# Reading a nanobody interface with a probable Fe(2+)-trafficking protein

The target was a probable Fe(2+)-trafficking protein from Francisella tularensis subsp. holarctica, and the binder was a 119-residue nanobody.

Target sequence: MTKVFCKKYHQELDAIPFQPLPGELGKKIHNEISNKAWQAWLAHQTILINEYRLNLIEPKAKEFLKEEMYKFLFEGKEEKPEQFSEI

Starting nanobody: QVQLVESGGGLVQAGGSLRLSCAASGSIDENDYFGWYRQAPGKQRELVAAITHGGDTAYADSVKGRFTISRDNAKNTVYLQMNSLKPGDTAVYYCNLLSTLDFALFGYWGQGTQVTVSS

Folding the sequences together gives this model.
């Protein structure tokens, strides 16, 4: 299995076996996200769909999920002290 | 919606062979792909093998050279030929379909089939 340096987990892990989505975002995910992180996203997505009762036919629901996917995979939520950043 | 039904599991002695099948019902896109995962007790589910509609394959290092994934697109069925089985291959094997019809946001899972390899 091909290895990738996973940007979510910050370590070398097994890659997703095939590009998971078409286009440039799919290529980025395939190159930068482990299969472990991808499976964690799919599980998280199920939670979001159920908690927000999303209708997957609606364009707004798809856009919301795409934004949440990007945040989950690439944008760790770190609290940075405002005083530290501005000093 | 897709339903996946695995079959072909069972008890086998080390060094033996088994062939798993996964029949899919429902709408399947040419961009979808199947995977076989396995989960031993107390361990995380791990990818074993995957195959695209076009026949491209990927394997876990632990099974490469021993397992062969194949598919019959006319029957919407994916197979896992498992040769030279070891006790460490003992697990519940799950068929997975990653669908792009729903924005590639859902994997469909079968209920699993037990494979037990005795020494």
């Amino acid at each position: 299995m091909t290895k990738v340096f996973c940007k979510k987990y910050h370590q070398e892990l097994d890659a997703i076996p095939f590009q998971p989505l078409p286009g440039e975002l799919g290529k980025k995910i395939h190159n930068e996200i482990s299969n472990k992180a991808w499976q964690a996203w799919l599980a998280h997505q199920t939670i979001l769909i159920n908690e927000y009762r999303l209708n997957l036919i609606e364009p707004k629901a798809k856009e919301f999920l795409k934004e949440e996917m990007y945040k989950f995979l690439f944008e760790g939520k770190e609290e940075k002290p405002e005083q530290f950043s501005e000093i | 919606q897709v339903q996946l039904v695995e079959s072909g599991g069972g008890l086998v002695q080390a060094g033996g062979s088994l062939r798993l099948s996964c029949a899919a019902s429902g709408s399947i896109d040419e961009n979808d792909y199947f995977g076989w995962y396995r989960q031993a007790p107390g361990k995380q589910r791990e990818l074993v093998a995957a195959i695209t509609h076009g026949g491209d394959t990927a394997y876990a290092d632990s099974v490469k050279g021993r397992f062969t994934i194949s598919r019959d697109n006319a029957k919407n069925t994916v197979y896992l030929q498992m040769n030279s089985l070891k006790p460490g291959d003992t697990a519940v094997y799950y068929c997975n379909l990653l669908s792009t019809l729903d924005f590639a946001l859902f994997g469909y899972w079968g209920q699993g089939t037990q494979v037990t390899v005795s020494s």

The site combined a loop running through target Pro17, Phe18, Pro20 and Leu21 with a helical surface bearing Trp38, Gln39, Leu42 and Gln45. It also included Met1, Leu56 and Lys62. Residues are numbered sequentially along each chain, without an antibody numbering scheme.

Every structure and binding effect here was computed, and none was measured. Each step made one substitution in the template, the best design up to that point.

## Step 1: G107N

Binder Gly107, in CDR3, had no contacts that could be assigned, because the starting nanobody had no reliable placement on the target. With asparagine the design ranked better and became the template. The new side chain lay against target Leu42, so it may have helped by offering a contact surface that glycine lacks.

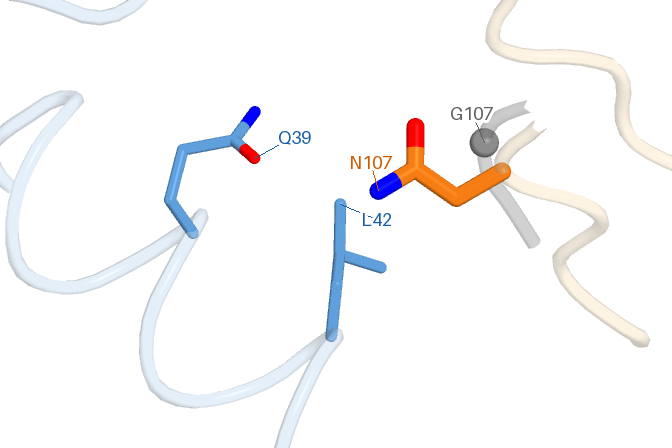
G107N near target Gln39 and Leu42, with the old side chain in gray, the new one in orange and target residues in blue. Here and below, any dashes link polar atoms that lie close in one sampled model; the text counts only contacts that most of the models share.

## Step 2: D102Q

Binder Asp102, also in CDR3, only grazed target Lys62. Glutamine left the ranking about the same, and the template stayed. Gln102 brushed target Leu56 and Ile57 instead, suggesting a peripheral position where the negative charge mattered little. Contacts gained elsewhere, including a hydrogen bond from binder Asn107 to target Gln39, brought no clear benefit.

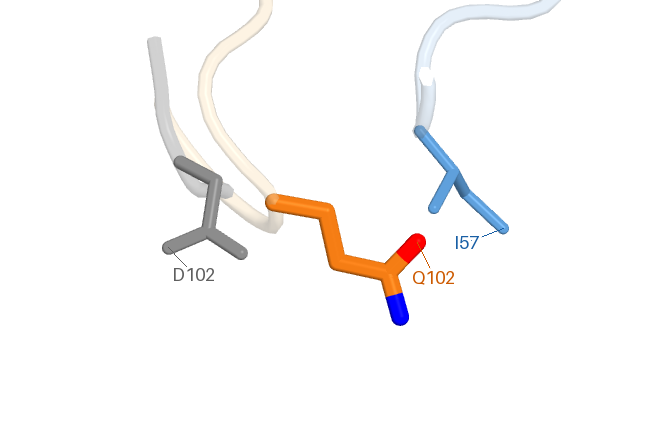
D102Q near target Ile57, with the old binder laid onto the new pose.

## Step 3: T52N

In CDR2, binder Thr52 rested against target Phe18. The substitution was predicted to strengthen binding and was carried forward. Asn52 kept that contact, while binder Tyr33 gained packing on target Pro17 and binder Asn107 a hydrogen bond to target Gln39. The flat amide may suit the aromatic ring better than branched threonine does. The two added contacts are a weak explanation alone, since both also appeared in step 2.

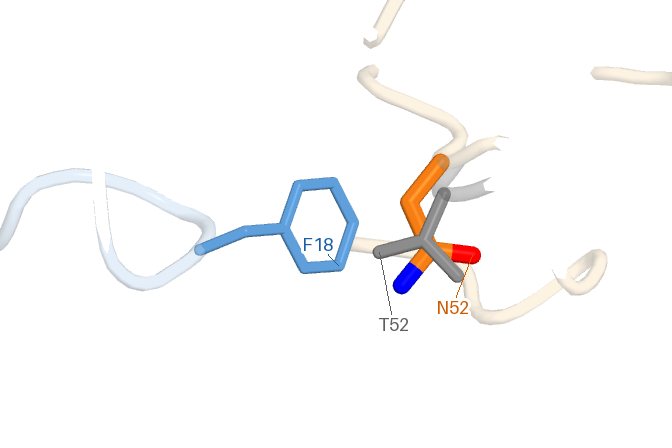
T52N beside target Phe18.

## Step 4: I51F

The neighboring binder residue, Ile51, made only glancing contact with target Phe18. Phenylalanine ranked worse and was dropped. It reached Phe18 no better, while binder Tyr33 left target Pro17 and binder Tyr59 lost its backbone hydrogen bond to target Met1. This position usually faces the nanobody core, where a bulky ring could have displaced CDR2.

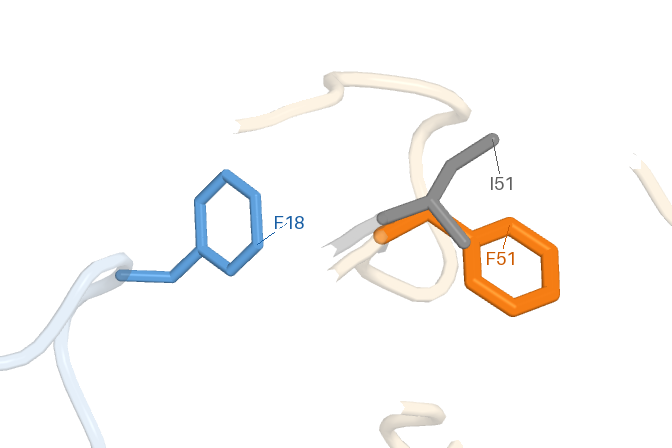
I51F near target Phe18.

## Step 5: F106L

Binder Phe106, in CDR3, packed against target Leu56. Predicted binding hardly changed with leucine, so phenylalanine remained. The smaller side chain only skimmed Leu56, and the bond from binder Asn107 to target Gln39 disappeared. Neither interaction seemed essential in this template.

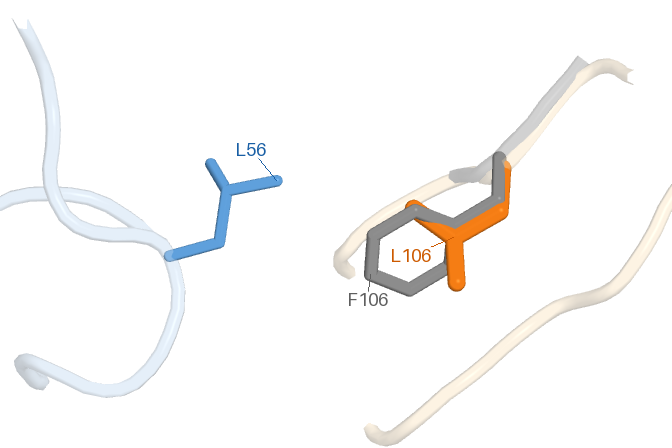
F106L near target Leu56.

## Step 6: Y59R

Binder Tyr59, in CDR2, formed a backbone-to-backbone hydrogen bond with target Met1. The arginine variant ranked level with the template and was not adopted. The bond survived, as it readily can when only main-chain atoms take part.

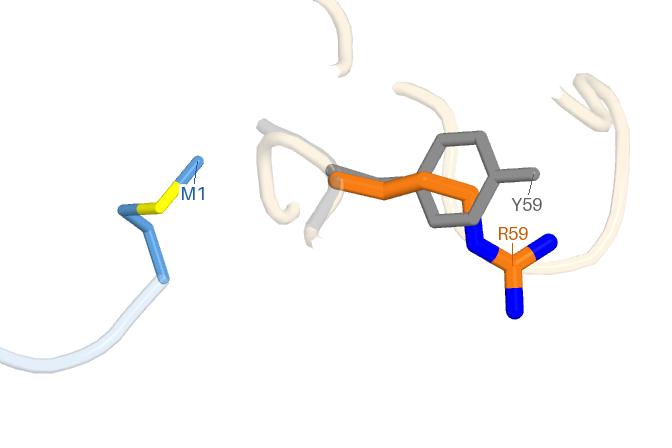
Y59R beside target Met1.

## Step 7: Y59A

The same Tyr59, bonded through its backbone to target Met1, was next cut back to alanine. Again the ranking barely moved, and tyrosine stayed. Ala59 retained only a faint contact with Met1, and binder Asn107 lost its bond to target Gln39. Together, steps 6 and 7 suggested that this side chain contributed little and that even the backbone bond was dispensable.

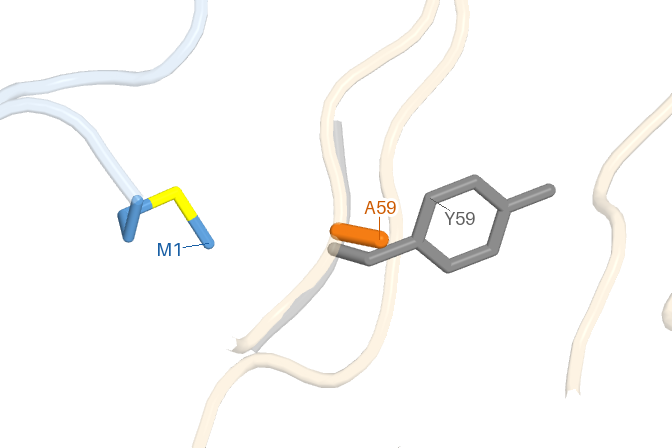
Y59A near target Met1.

## Step 8: N107F

In the template, binder Asn107 hydrogen-bonded to target Gln39 and packed on Leu42. The phenylalanine variant was predicted to bind more weakly and was set aside. Its ring still met Leu42 but could not make the hydrogen bond. Because steps 5 and 7 lost that bond without penalty, the likelier problem was a large nonpolar group placed beside a polar amide.

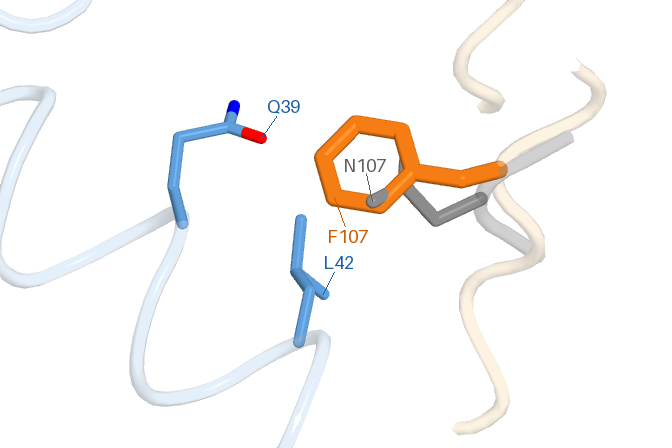
N107F beside target Gln39 and Leu42.

## Step 9: Y33I

Binder Tyr33, in CDR1, lay across target Pro17 and Phe18. Isoleucine ranked far better, giving a new template. Ile33 packed on Phe18 alone, and binder Asn107 lost its bond to target Gln39, so added contacts could not account for the gain. Perhaps the tyrosine ring had crowded the target loop, and a slimmer side chain let the surfaces settle together.

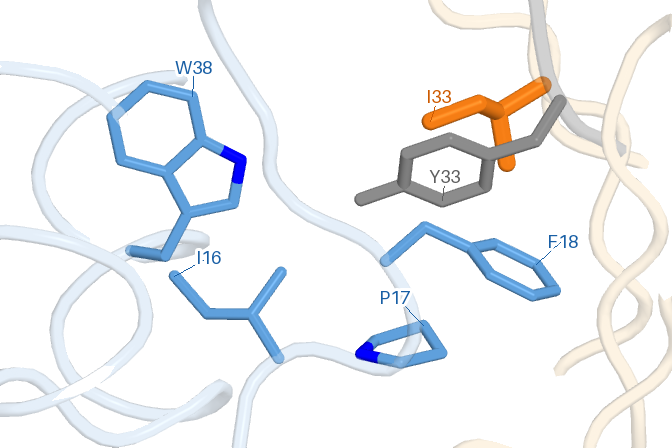
Y33I near target Ile16, Pro17, Phe18 and Trp38.

## Step 10: L105R

Binder Leu105, in CDR3, nestled against target Leu21, Trp38 and Leu42, with its backbone hydrogen-bonded to Gln45. Arginine was predicted to weaken binding greatly and was discarded.

Arg105 kept the backbone bond and added a hydrogen bond to the backbone of target Pro20, but lost all three packing contacts. Binder Leu98 also left target Trp38 and Leu42, and binder Ala50 left target Phe18, although the Asn107 bond returned. A long, charged side chain probably fitted this largely nonpolar pocket poorly.

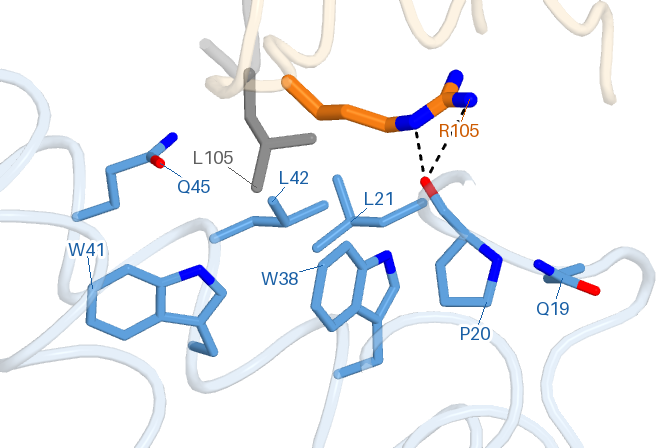
L105R among target Gln19, Pro20, Leu21, Trp38, Trp41, Leu42 and Gln45.

## Step 11: T100D

Binder Thr100, in CDR3, lightly touched target Pro20 and Leu21. With aspartate the design ranked far worse, so threonine was retained. Asp100 found no stable partner on the target. Binder Leu98 came away from target Trp38, while binder Phe103 gained packing on target Leu56 and Lys62. An unpaired charge beside nonpolar residues is costly to strip of water and may have shifted CDR3. Even a lightly contacting position could be sensitive.

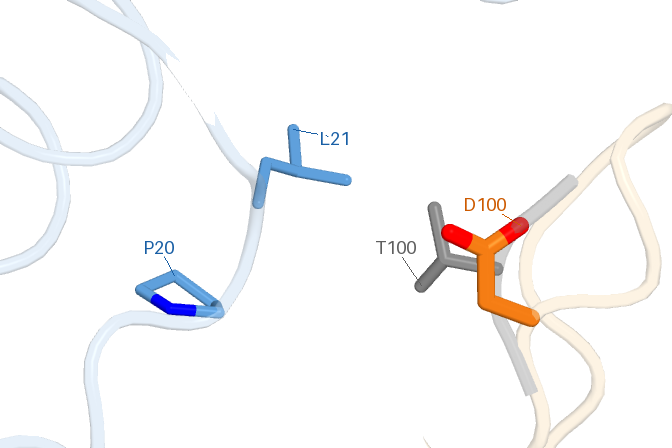
T100D near target Pro20 and Leu21.

## Step 12: D56G

Binder Asp56, in CDR2, leaned on target Phe18. Removing its side chain made no appreciable difference to the ranking, and the template was unchanged. Gly56 scarcely reached the ring, which implied that the aspartate's packing was worth little, or that glycine's flexibility offset its loss.

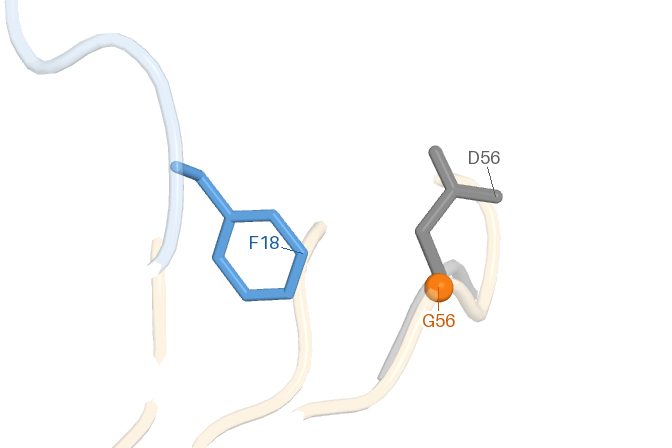
D56G near target Phe18.

## Step 13: I33K

Binder Ile33 sat against target Phe18. The lysine variant was predicted to bind about as tightly and did not replace the template. Lys33 also packed on Phe18, plausibly through its hydrocarbon stem, with the charged tip free to stay in water.

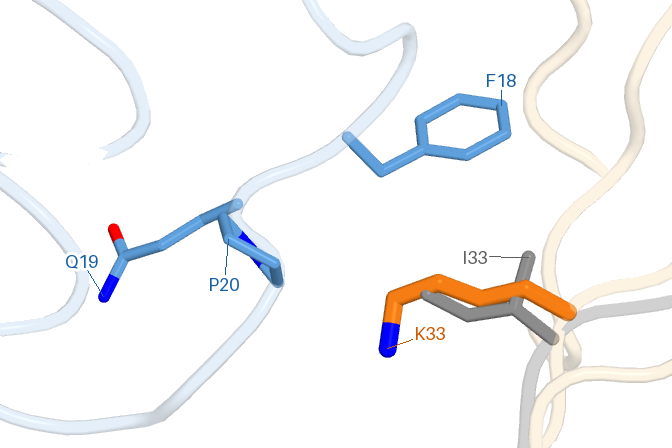
I33K near target Phe18, Gln19 and Pro20.

## Step 14: L105Q

This step returned to binder Leu105, with its packing on target Leu21, Trp38 and Leu42 and its backbone bond to Gln45. Glutamine ranked better and entered the template.

Gln105 packed on target Pro20, Trp38 and Leu42, hydrogen-bonded to Trp38 and the Pro20 backbone, and kept the Gln45 bond. The pose shifted, bringing binder Ala58, Phe103 and Phe106 against target Pro17, Lys62 and Gln45, respectively.

Binder Ala50 and Leu98 lost the same contacts as with arginine, so those losses did not explain the opposite outcomes. The likely distinction was that neutral glutamine satisfied the pocket's polar groups while still packing against its walls.

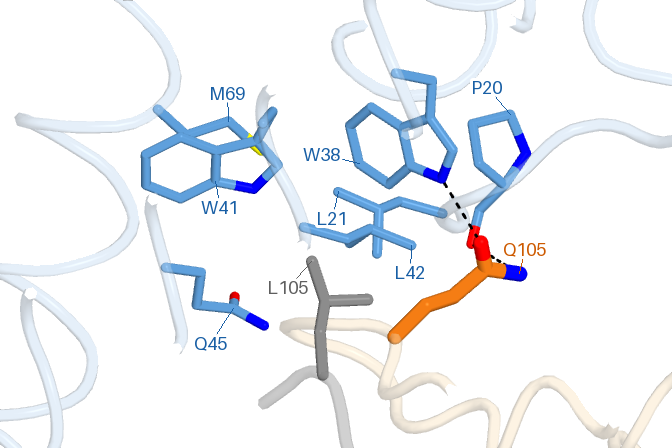
L105Q among target Pro20, Leu21, Trp38, Trp41, Leu42, Gln45 and Met69.

## Step 15: I33V

In the shifted pose, binder Ile33 still contacted target Phe18. Valine, one carbon smaller, was predicted to weaken binding and was not kept. Val33 also met Phe18, but binder Phe106 lost its packing on target Gln45. A shorter side chain may have filled the space less well and altered the seating of the nanobody.

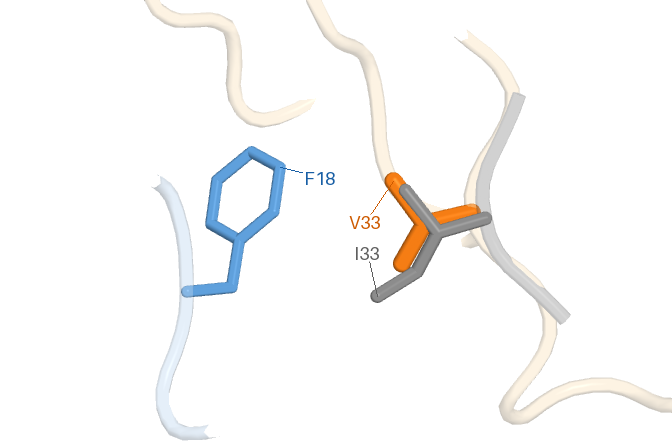
I33V beside target Phe18.

## Step 16: I33L

Binder Ile33, packed on target Phe18, was next exchanged for its isomer leucine. This design ranked worse, leaving isoleucine in place. The Phe18 contact persisted, but binder Phe106 again left target Gln45, and a new salt bridge from binder Asp102 to target Lys62 did not compensate. Shape seemed to matter beyond hydrophobicity, though lysine's tolerance in the earlier template argued against a strict need for isoleucine's branching.

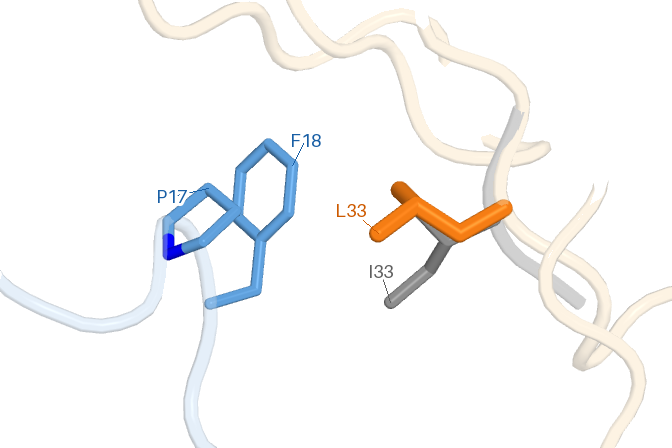
I33L near target Pro17 and Phe18.

## Step 17: D56P

Binder Asp56, still against target Phe18, was changed to proline. Predicted binding weakened, and aspartate stayed. Pro56 made only marginal contact with Phe18. Binder Phe106 left target Gln45, while binder Ala50 regained Phe18 and the salt bridge from binder Asp102 to target Lys62 formed. Glycine had given up the same packing without cost in an earlier template, so proline's rigid backbone was the more plausible cause.

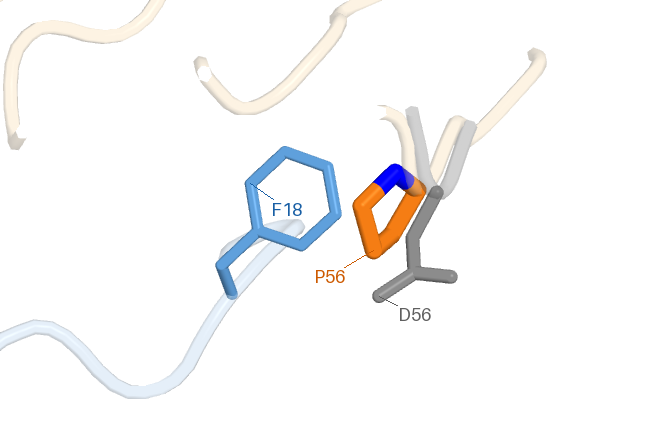
D56P near target Phe18.

## The final design

The best design was the template from step 14, carrying Y33I/T52N/L105Q/G107N. It ranked far better than the start and had a confidently predicted interface.

Final nanobody: QVQLVESGGGLVQAGGSLRLSCAASGSIDENDIFGWYRQAPGKQRELVAAINHGGDTAYADSVKGRFTISRDNAKNTVYLQMNSLKPGDTAVYYCNLLSTLDFAQFNYWGQGTQVTVSS

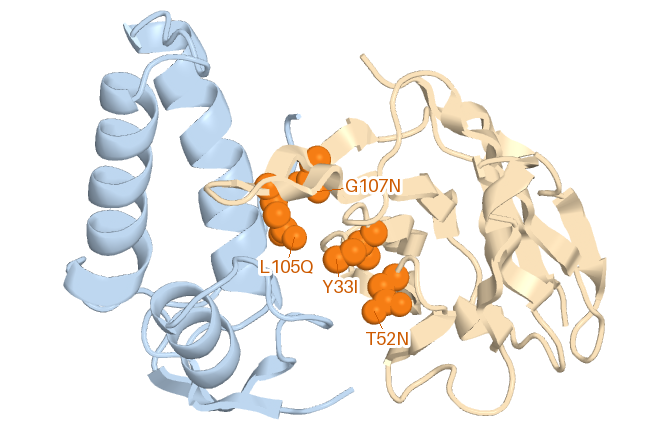
The whole final complex, with the target in pale blue, the binder in pale orange and side chains that differ from the start as orange spheres.

## What this target wants from a binder

The predictions favored close fit in two places. Around target Phe18, isoleucine at binder position 33 did better than tyrosine, valine or leucine, though lysine matched it, and asparagine did better than threonine at 52. In the pocket formed by target Pro20, Trp38 and Leu42, they favored glutamine at binder 105, a neutral side chain that both packs and hydrogen-bonds. Nearby, the small amide of binder Asn107 suited target Gln39.

The modelled interface also used framework residues that were never varied. Binder Tyr37 hydrogen-bonded to target Asn35 and Gln39, binder Gln44 to target Lys36, and binder Asp61 to the target Met1 backbone, while binder Leu47 packed on target Met1 and Pro17.

Binder positions 59, 102 and 106 tolerated the substitutions tried. The predictions disfavored phenylalanine at 51 or 107, proline at 56 and, most strongly, charge in or beside the pocket, whether arginine at 105 or aspartate at 100.